# Interface mutations in a minibinder against a Lactobacillaceae tail assembly chaperone

A helical tyrosine, contacted by two binder helices at once, distinguishes this site on a tail assembly chaperone from Lactobacillaceae. All structures here are computed models of the target with its binder, and the binding outcomes are predictions drawn from them, not measurements.

Target sequence: MAYKITLMIDNKENEFIRNGEPTLKDLTNALKVQQQQLRMYTKEAGPSDQDFDLNEGYLAKFAVDFWRGGFTKVQVIDGATHAAMLAINDAIGDSLEIGKDDPAEAATESVDEDSTAKKSQPQTLEMPSTTSTNSTKQD

Starting 69-residue binder: SEEIEERMERLIEEAKGNIIAYLFMKRVLRIYRRFRDAGDDDDAFFSVLGLSPEELVELFERIVRQIRR

Backbone model:
């Protein structure tokens, strides 16, 4: 799957493309965005200024890692217009839904999906063998 | 279930003036719909969001009130 984001950098549109499905790292970063947003909106008095600063940082961090460091957090914050915010939001949604469309196939094949029409894997959903217990996707 | 989804849609429309809240709320509804379309129960939905559908409607109502301030 190809994900495209356009950022305004130095008054020019710059397009960046991420190929490939969301990874565990993307899921982790998306969960951080999701949980921070849930927490700040759950507050009785509503989000504080600090909550929005944190939210901005988590969104930018997600985008930088998702698009493989093609740009910096500052470039996201300064250059993400409406369309880029939509693209980030869609990528977060896709990351949170890793395996939702094909959970059994993803779980069975780990991360290497060579066939989606497997004959001997009915619709049994099993965790991807919990191989992600290592979660060493940091580089 | 459908009543909840319709209420979420209306609340999202009320949040249009605040892009951060609007996108968050749309993402939550998108996730809810994907779980419903996949035939998953509310427990699977909880594993991602930590709130019931009814609690999410209450959260959306709170967000809209916060935006209007």
């Amino acid at each position: 799957m190809a994900y495209k984001i356009t950022l305004m950098i130095d008054n020019k549109e710059n397009e960046f493309i991420r190929n490939g499905e969301p990874t565990l790292k993307d899921l982790t970063n998306a969960l951080k965005v999701q949980q921070q947003q849930l927490r700040m909106y759950t507050k009785e008095a509503g989000p504080s200024d600090q909550d929005f600063d944190l939210n901005e940082g988590y969104l930018a961090k997600f985008a930088v890692d998702f698009w493989r460091g093609g740009f910096t957090k500052v470039q996201v914050i300064d250059g993400a217009t409406h369309a880029a915010m939509l693209a980030i939001n869609d990528a977060i949604g896709d990351s949170l839904e890793i395996g939702k469309d094909d959970p059994a196939e993803a779980a069975t094949e780990s991360v290497d999906e060579d066939s989606t029409a497997k004959k001997s894997q009915p619709q049994t959903l099993e965790m991807p063998s919990t191989t992600s217990t290592n979660s060493t996707k940091q580089d | 279930s459908e009543e909840i989804e319709e209420r979420m849609e209306r609340l999202i429309e009320e949040a249009k003036g605040n892009i951060i809240a609007y996108l968050f709320m749309k993402r939550v509804l998108r996730i809810y719909r994907r779980f419903r379309d996949a035939g998953d129960d509310d427990d699977a939905f909880f594993s991602v969001l930590g709130l019931s559908p009814e609690e999410l409607v209450e959260l959306f109502e709170r967000i809209v009130r916060q935006i209007r301030r």

That tyrosine, target Tyr41, meets binder Ala21 and Phe24 from helix 2 and Leu59 and Ile63 from helix 4. Helix 2 also runs along the target from His82 and Met85, past Asn89 and an acidic patch, to Lys100. Each variant introduces binder mutations into the current lead, the best design so far, and is compared with it.

## Alanine 21 to lysine, alanine 38 to serine

In helix 2, Ala21 packs against target Tyr41 and hydrogen-bonds to it through the backbone, while Ala38 only grazes target Lys100. Predicted binding is weaker with these mutations. Lys21 keeps the packing without the hydrogen bond, and Ser38 bonds to Lys100, but the binder shifts and its Asp40 loses a salt bridge to that lysine. A long side chain may fit poorly so close to Tyr41.

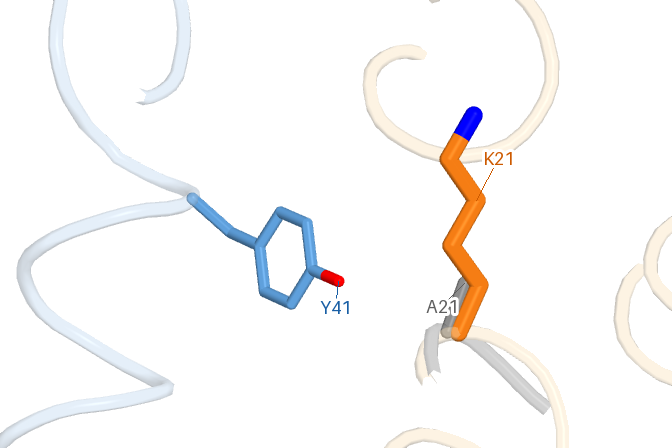
Alanine 21 to lysine beside target Tyr41, with the old binder overlaid on the new pose (old side chain gray, new orange, target residues blue). Each close-up shows one of several predicted models, with close polar atoms joined by dashes; a bond that most other predictions lack is treated as absent in the text.

## Alanine 21 to tyrosine, glutamine 66 to tyrosine

Tyrosines replace Ala21, beside target Tyr41, and Gln66 in helix 4, which touches target Gly46 and bonds to the target Lys43 backbone. The pair is predicted to weaken binding greatly. Tyr66 rests on target Gly46 and Pro47, but Tyr21 lacks the bond to Tyr41, and binder Ile20 leaves target Phe52. Bulk at position 21 is again a plausible cause.

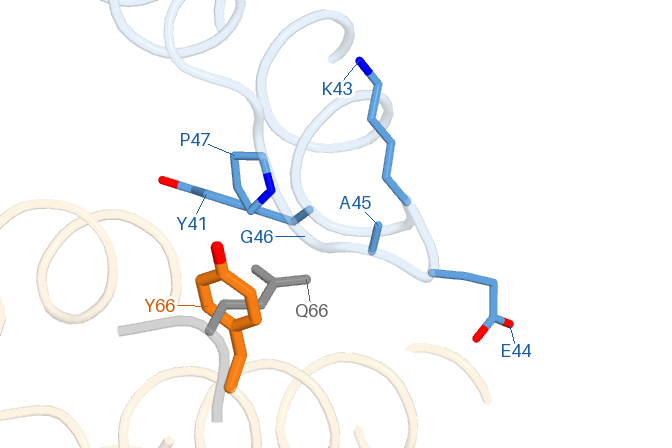
Glutamine 66 to tyrosine, with target Tyr41 and Lys43 through Pro47.

## Arginine 27 to asparagine, glutamine 66 to tryptophan

Arg27, in helix 2, hydrogen-bonds to target Gln34, Gln37 and Asn89 and lies against Ile92 and Gly93. Gln66 contacts the target loop at Lys43 and Gly46. Predicted binding is essentially unchanged, and the starting design remains the current lead. Asn27 reaches only Asn89, whereas Trp66 spreads over target Tyr41, Gly46, Pro47 and Phe52. A gain at one position may offset a loss at the other.

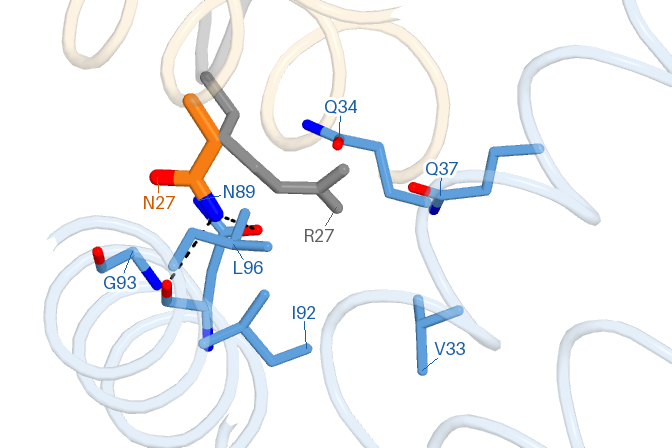
Arginine 27 to asparagine among target Gln34, Gln37, Asn89 and Ile92.

## Isoleucine 19 to leucine, isoleucine 31 to valine

On helix 2, Ile19 lies against target His82 and Met85, and Ile31 against target Leu96. The mutations are predicted to be advantageous, and both are carried forward. Leu19 keeps the same partners and Val31 adds target Glu97, although binder Phe24 loses target Leu38 and binder Arg27 loses target Gln34. The reshaped hydrophobic side chains may fit more comfortably, but the contacts do not clearly explain the gain.

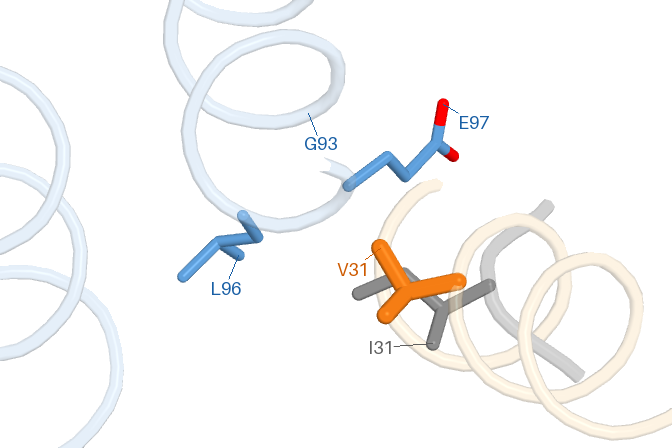
Isoleucine 31 to valine near target Gly93, Leu96 and Glu97.

## Alanine 21 to methionine, leucine 23 to methionine, leucine 51 to isoleucine

Ala21 adjoins target Tyr41, Leu23 nestles against target Met85, Leu86 and Asn89, and the loop residue Leu51 brushes target Leu38. This variant is predicted to be severely damaging. The binder cannot be placed reliably, so its new contacts are unknown. Longer side chains at positions 21 and 23 could crowd the interface.

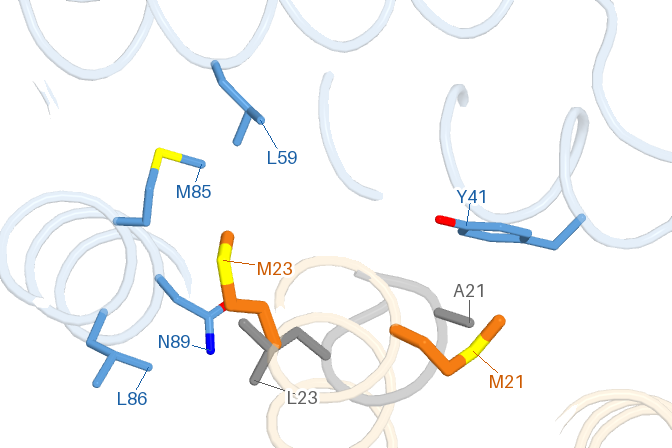
Leucine 23 to methionine and alanine 21 to methionine, with target Tyr41, Met85, Leu86 and Asn89.

## Arginine 27 to lysine, arginine 30 to histidine

Arg27 bonds to target Gln37 and Asn89, and Arg30, a turn further along, forms salt bridges with target Asp90, Asp94 and Glu97. Predicted binding is far weaker, and the model settles on no dependable arrangement. Lysine lacks arginine's broad hydrogen-bonding group, and histidine is shorter and mostly neutral, so either could undo this polar network.

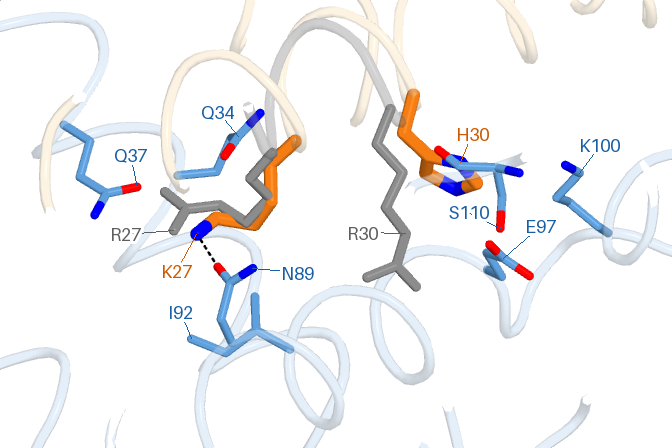
Arginine 27 to lysine and arginine 30 to histidine, with target Gln37, Asn89 and Glu97.

## Valine 48 to histidine, glutamine 66 to tryptophan

Val48, in helix 3, scarcely reaches target Leu31 and Gln35, while Gln66 still meets target Lys43 and Gly46. Together the mutations are predicted to strengthen binding, and the variant becomes the current lead. His48 hydrogen-bonds to target Gln34, and binder Phe24 regains target Leu38. Trp66 trades the bond to the Lys43 backbone for packing on target Tyr41, Gly46, Pro47 and Phe52. Both its broad ring and the new His48 bond may contribute.

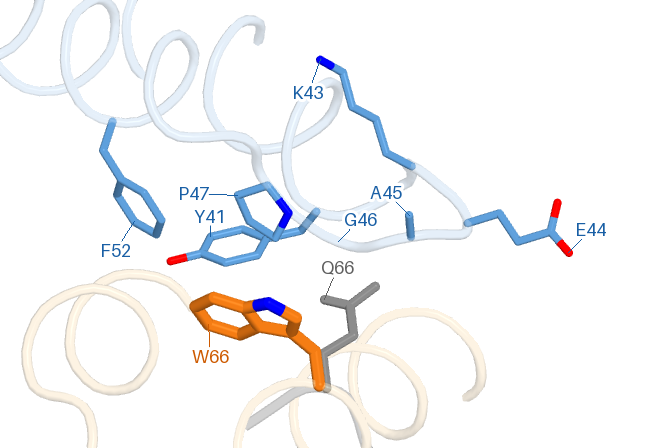
Glutamine 66 to tryptophan beside target Tyr41, Gly46, Pro47 and Phe52.

## Lysine 16 to glutamate, isoleucine 20 to asparagine, arginine 62 to lysine

Lys16 in helix 1 has no persistent target contact, Ile20 in helix 2 touches target Phe52, and Arg62 in helix 4 now rests on target Thr42. Predicted binding is stronger, and all three mutations join the current lead. Asn20 retains Phe52 and adds hydrogen bonds to target Tyr41 and Asn55. Lys62 bonds to the Thr42 backbone and pairs with target Glu44, while Glu16 has no steady partner. The added polar contacts probably help, though no mutation is tested alone.

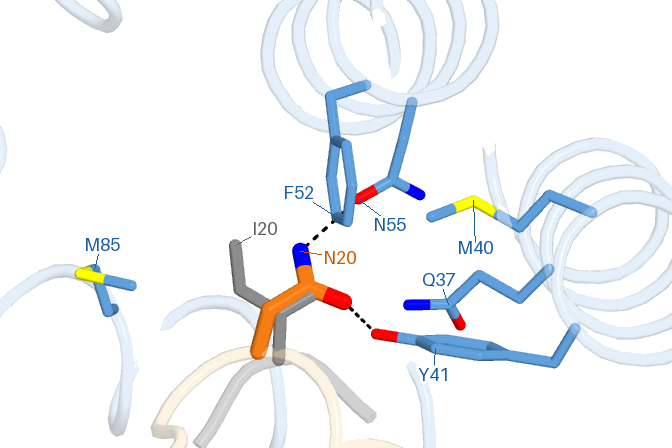
Isoleucine 20 to asparagine among target Tyr41, Phe52 and Asn55.

## Arginine 27 to asparagine, alanine 38 to arginine

Arg27 links target Gln37 and Asn89, and Ala38 now packs against target Lys100. The combination is predicted to weaken binding sharply. Asn27 holds only Asn89, and although Arg38 bonds to the Lys100 backbone, the binder moves and its Arg34 and Asp40 lose their packing and salt bridge with that lysine. The new bond apparently cannot repay these losses.

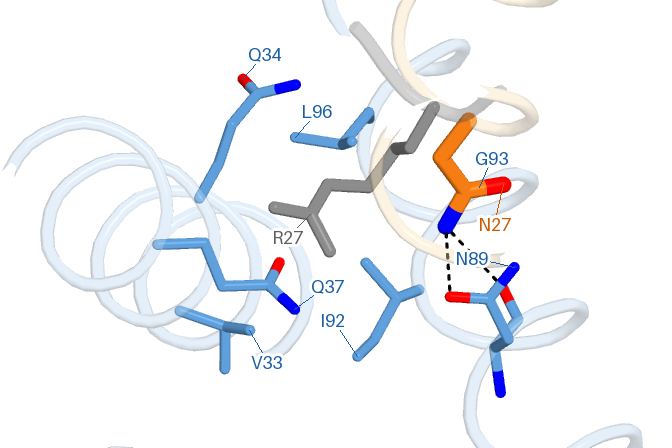
Arginine 27 to asparagine, with target Gln37, Asn89, Ile92 and Gly93.

## Phenylalanine 35 to isoleucine, alanine 38 to arginine

Phe35 and Ala38, late in helix 2, both touch target Lys100. Replacing them is predicted to be damaging. Ile35 keeps its contact and Arg38 forms a salt bridge with target Asp101, but the pose changes and binder Asp40 loses its bridge to Lys100. The new charge pair may come at the expense of the existing one.

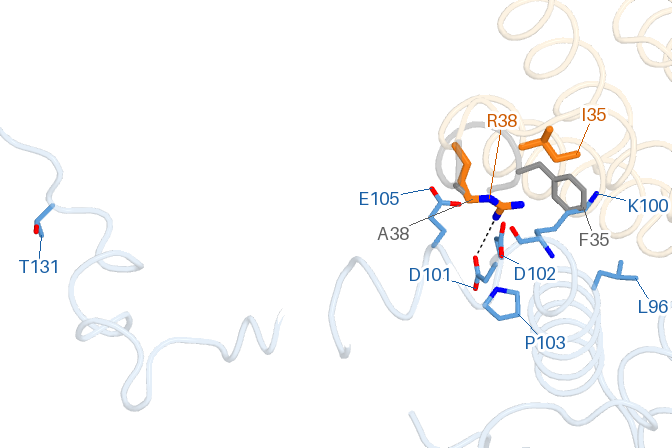
Alanine 38 to arginine and phenylalanine 35 to isoleucine near target Lys100 and Asp101.

## Arginine 27 to asparagine, alanine 38 to arginine, leucine 49 to phenylalanine

Arg27 spans target Gln37 and Asn89, Ala38 meets target Lys100, and Leu49 in helix 3 covers target Leu38. Predicted binding is much weaker. In a shifted pose, Asn27 keeps only Asn89, Arg38 contacts target Gly99 through Asp101, and Phe49 moves to target Gln34. Binder Arg30 also loses its salt bridge to target Asp90, suggesting disruption along much of helix 2.

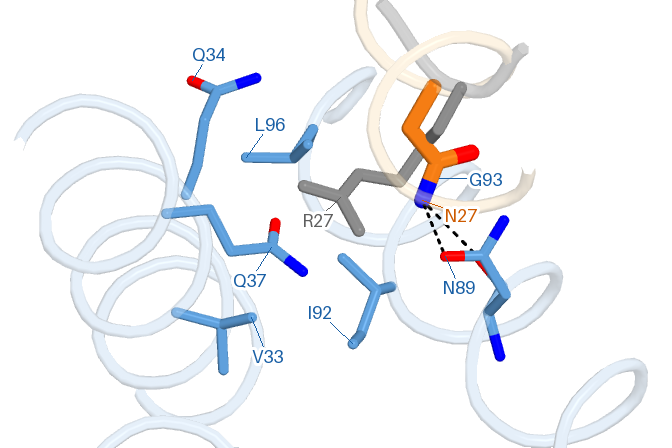
Arginine 27 to asparagine near target Gln34, Gln37 and Asn89.

## Tyrosine 22 to phenylalanine, arginine 27 to asparagine, leucine 49 to phenylalanine

Tyr22 in helix 2 has no stable target partner, whereas Arg27 engages target Gln37 and Asn89, and Leu49 target Leu38. The variant is predicted to weaken binding. The binder repositions, with Phe22 still unengaged, Asn27 confined to Asn89, and Phe49 just skimming target Gln34 and Leu38. Losses at positions 27 and 49 seem the likeliest explanation.

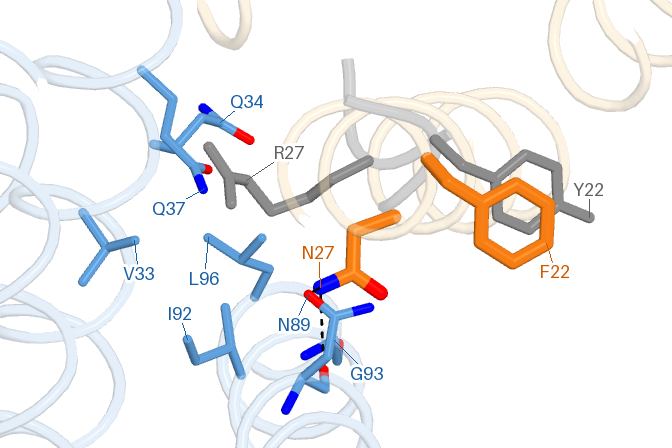
Arginine 27 to asparagine and tyrosine 22 to phenylalanine, with target Gln37, Asn89 and Ile92.

## Glutamate 6 to arginine, arginine 27 to asparagine, leucine 49 to phenylalanine

A charge reversal at Glu6, off the interface in helix 1, accompanies mutations of Arg27, which bonds to target Gln37 and Asn89, and Leu49, which touches target Leu38. Weaker binding is predicted. Arg6 finds no partner, Asn27 bonds only to Asn89, and Phe49 lies on target Gln34. The pose shifts and binder Lys62 loses its salt bridge to target Glu44, so the effects may reach helix 4.

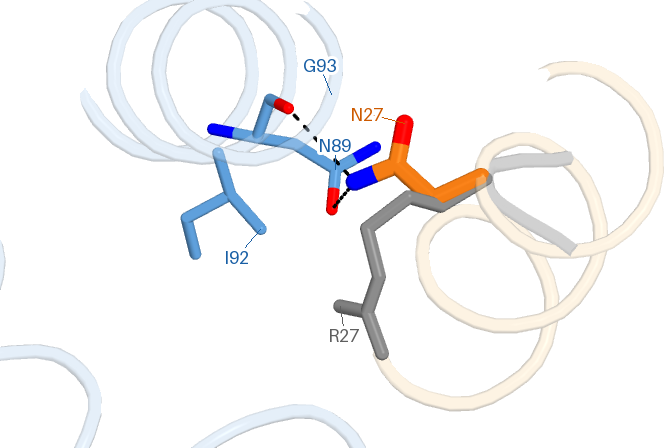
Arginine 27 to asparagine beside target Asn89, Ile92 and Gly93, with the old binder overlaid on the new pose.

## Alanine 38 to arginine, phenylalanine 45 to valine

Ala38 sits against target Lys100, while Phe45 in helix 3 makes no lasting target contact. These mutations are predicted to be damaging. Neither new residue engages the target steadily, and binder Arg34 and Asp40 lose their packing and salt bridge with Lys100. Arginine may disturb that cluster, or the smaller valine may loosen the binder's own fold.

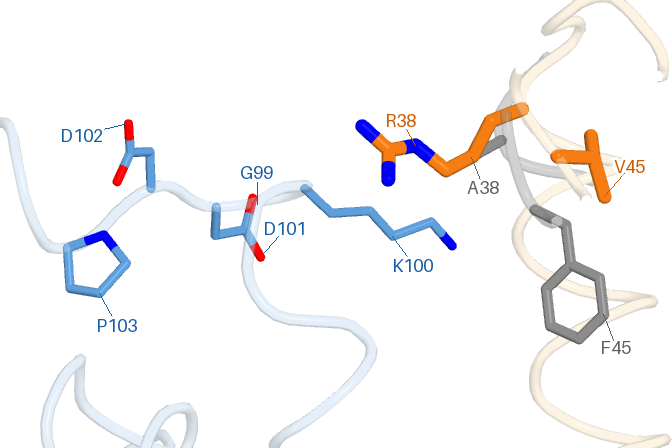
Alanine 38 to arginine and phenylalanine 45 to valine, with target Gly99 through Pro103.

## Glutamate 6 to arginine, leucine 49 to phenylalanine

Of the two original residues, only Leu49 steadily contacts the target, at Leu38. Predicted binding weakens. Arg6 remains unengaged, Phe49 exchanges Leu38 for target Gln34, and binder Val31 loses target Glu97. With binder Arg27 intact here, the result suggests a cost from the aromatic ring, although the charge reversal could contribute.

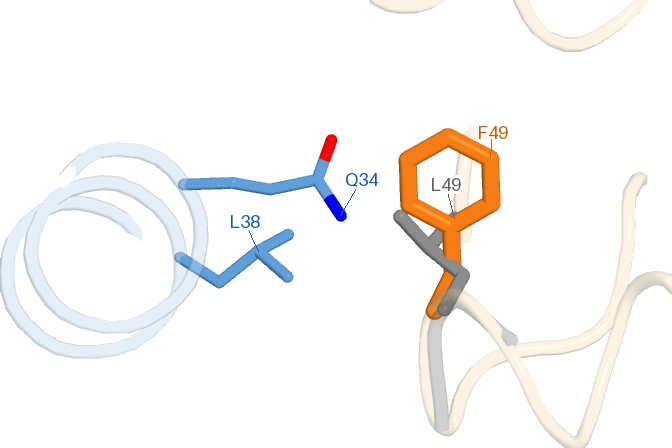
Leucine 49 to phenylalanine beside target Gln34 and Leu38.

## Alanine 38 to arginine, leucine 49 to phenylalanine

Larger residues replace Ala38, on target Lys100, and Leu49, on target Leu38. The pair is predicted to weaken binding. Arg38 bonds to the Lys100 backbone and Phe49 meets target Gln34, but binder Val31 leaves target Leu96 and Glu97, and binder Arg30 loses its bridge to target Asp90. Extra bulk at the edges may loosen the center.

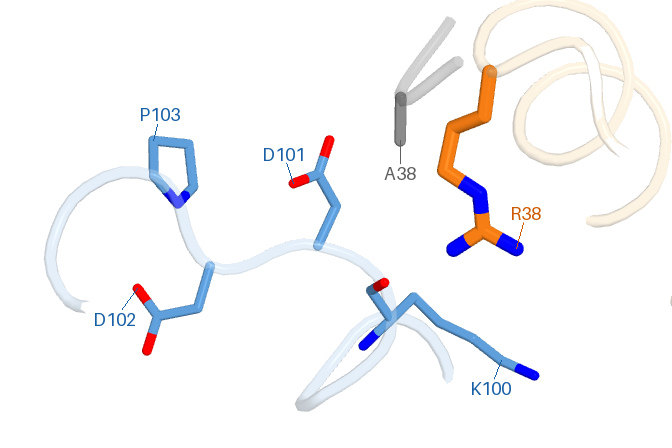
Alanine 38 to arginine near target Lys100 through Pro103.

## Arginine 10 to glutamate, leucine 49 to phenylalanine

Arg10 in helix 1 lacks a regular target partner, and Leu49 rests on target Leu38. Binding is predicted to be weaker. Glu10 stays off the interface, Phe49 touches both target Gln34 and Leu38, and binder Val31 loses target Glu97. These modest contact changes leave the result largely unexplained.

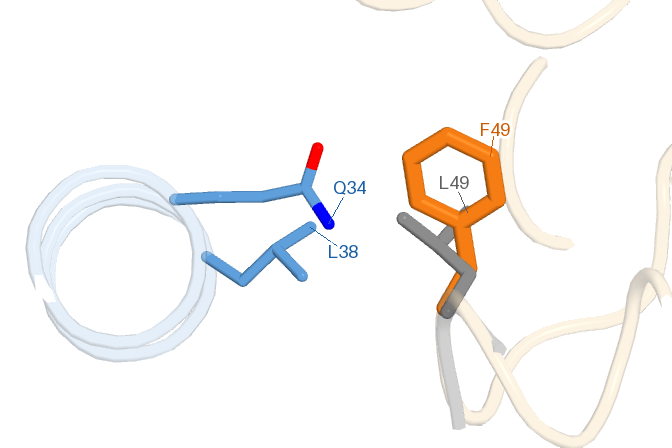
Leucine 49 to phenylalanine, with target Gln34 and Leu38.

## Glutamate 6 to arginine, alanine 38 to arginine

Arginines replace Glu6, which has no steady target contact, and Ala38, which adjoins target Lys100. The variant is predicted to be highly damaging. Arg6 stays unengaged and Arg38 hardly reaches Lys100. The binder shifts, separating its Arg34 from Lys100 and its Leu59 from target Thr42, and breaking its Lys62 salt bridge with target Glu44. Poor accommodation of Arg38 is plausible, since every variant containing it has weaker predicted binding.

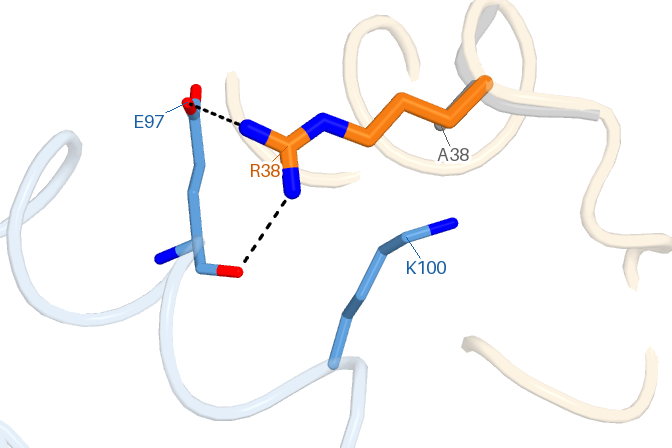
Alanine 38 to arginine near target Glu97 and Lys100, with the old binder overlaid on the new pose.

## The final design and the target's preferences

The best design combines lysine 16 to glutamate, isoleucine 19 to leucine, isoleucine 20 to asparagine, isoleucine 31 to valine, valine 48 to histidine, arginine 62 to lysine and glutamine 66 to tryptophan. Its predicted binding is far stronger than the starting design's, and its interface is modeled with confidence.

Final sequence: SEEIEERMERLIEEAEGNLNAYLFMKRVLRVYRRFRDAGDDDDAFFSHLGLSPEELVELFEKIVRWIRR

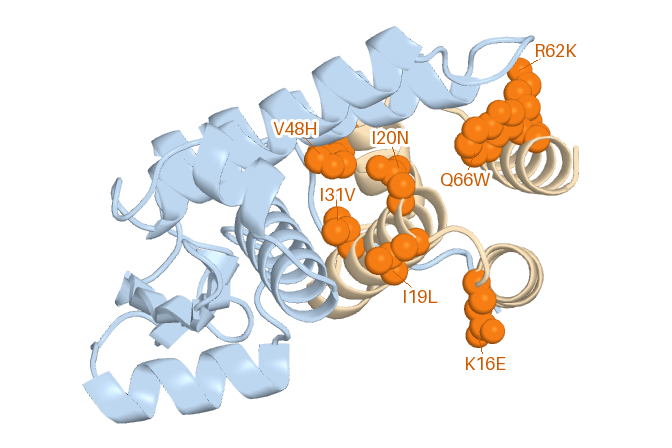
The final complex, with the target pale blue, the binder pale orange and side chains that differ from the start as orange spheres.

Around target Tyr41 and Phe52, the predictions favor a binder with a small alanine at 21, a hydrogen-bonding asparagine at 20 and a broad tryptophan at 66. Hydrophobic binder residues 19, 23, 24, 31, 49, 59 and 63 supply much of the remaining packing. The favored polar contacts come from binder Arg27, spanning target Gln37 and Asn89, and binder Arg30, facing target Asp90, Asp94 and Glu97. At the edges, binder His48, Lys62 and Asp40 pair with target Gln34, Glu44 and Lys100, respectively.

The predictions disfavor large residues at binder position 21, arginine at 38, phenylalanine at 49 and replacement of the central arginines, with asparagine at 27 tolerated only when introduced together with Trp66. Because the mutations come in combinations, each of these preferences is an inference. Overall, the models favor adding contacts while leaving helix 2 seated along the target.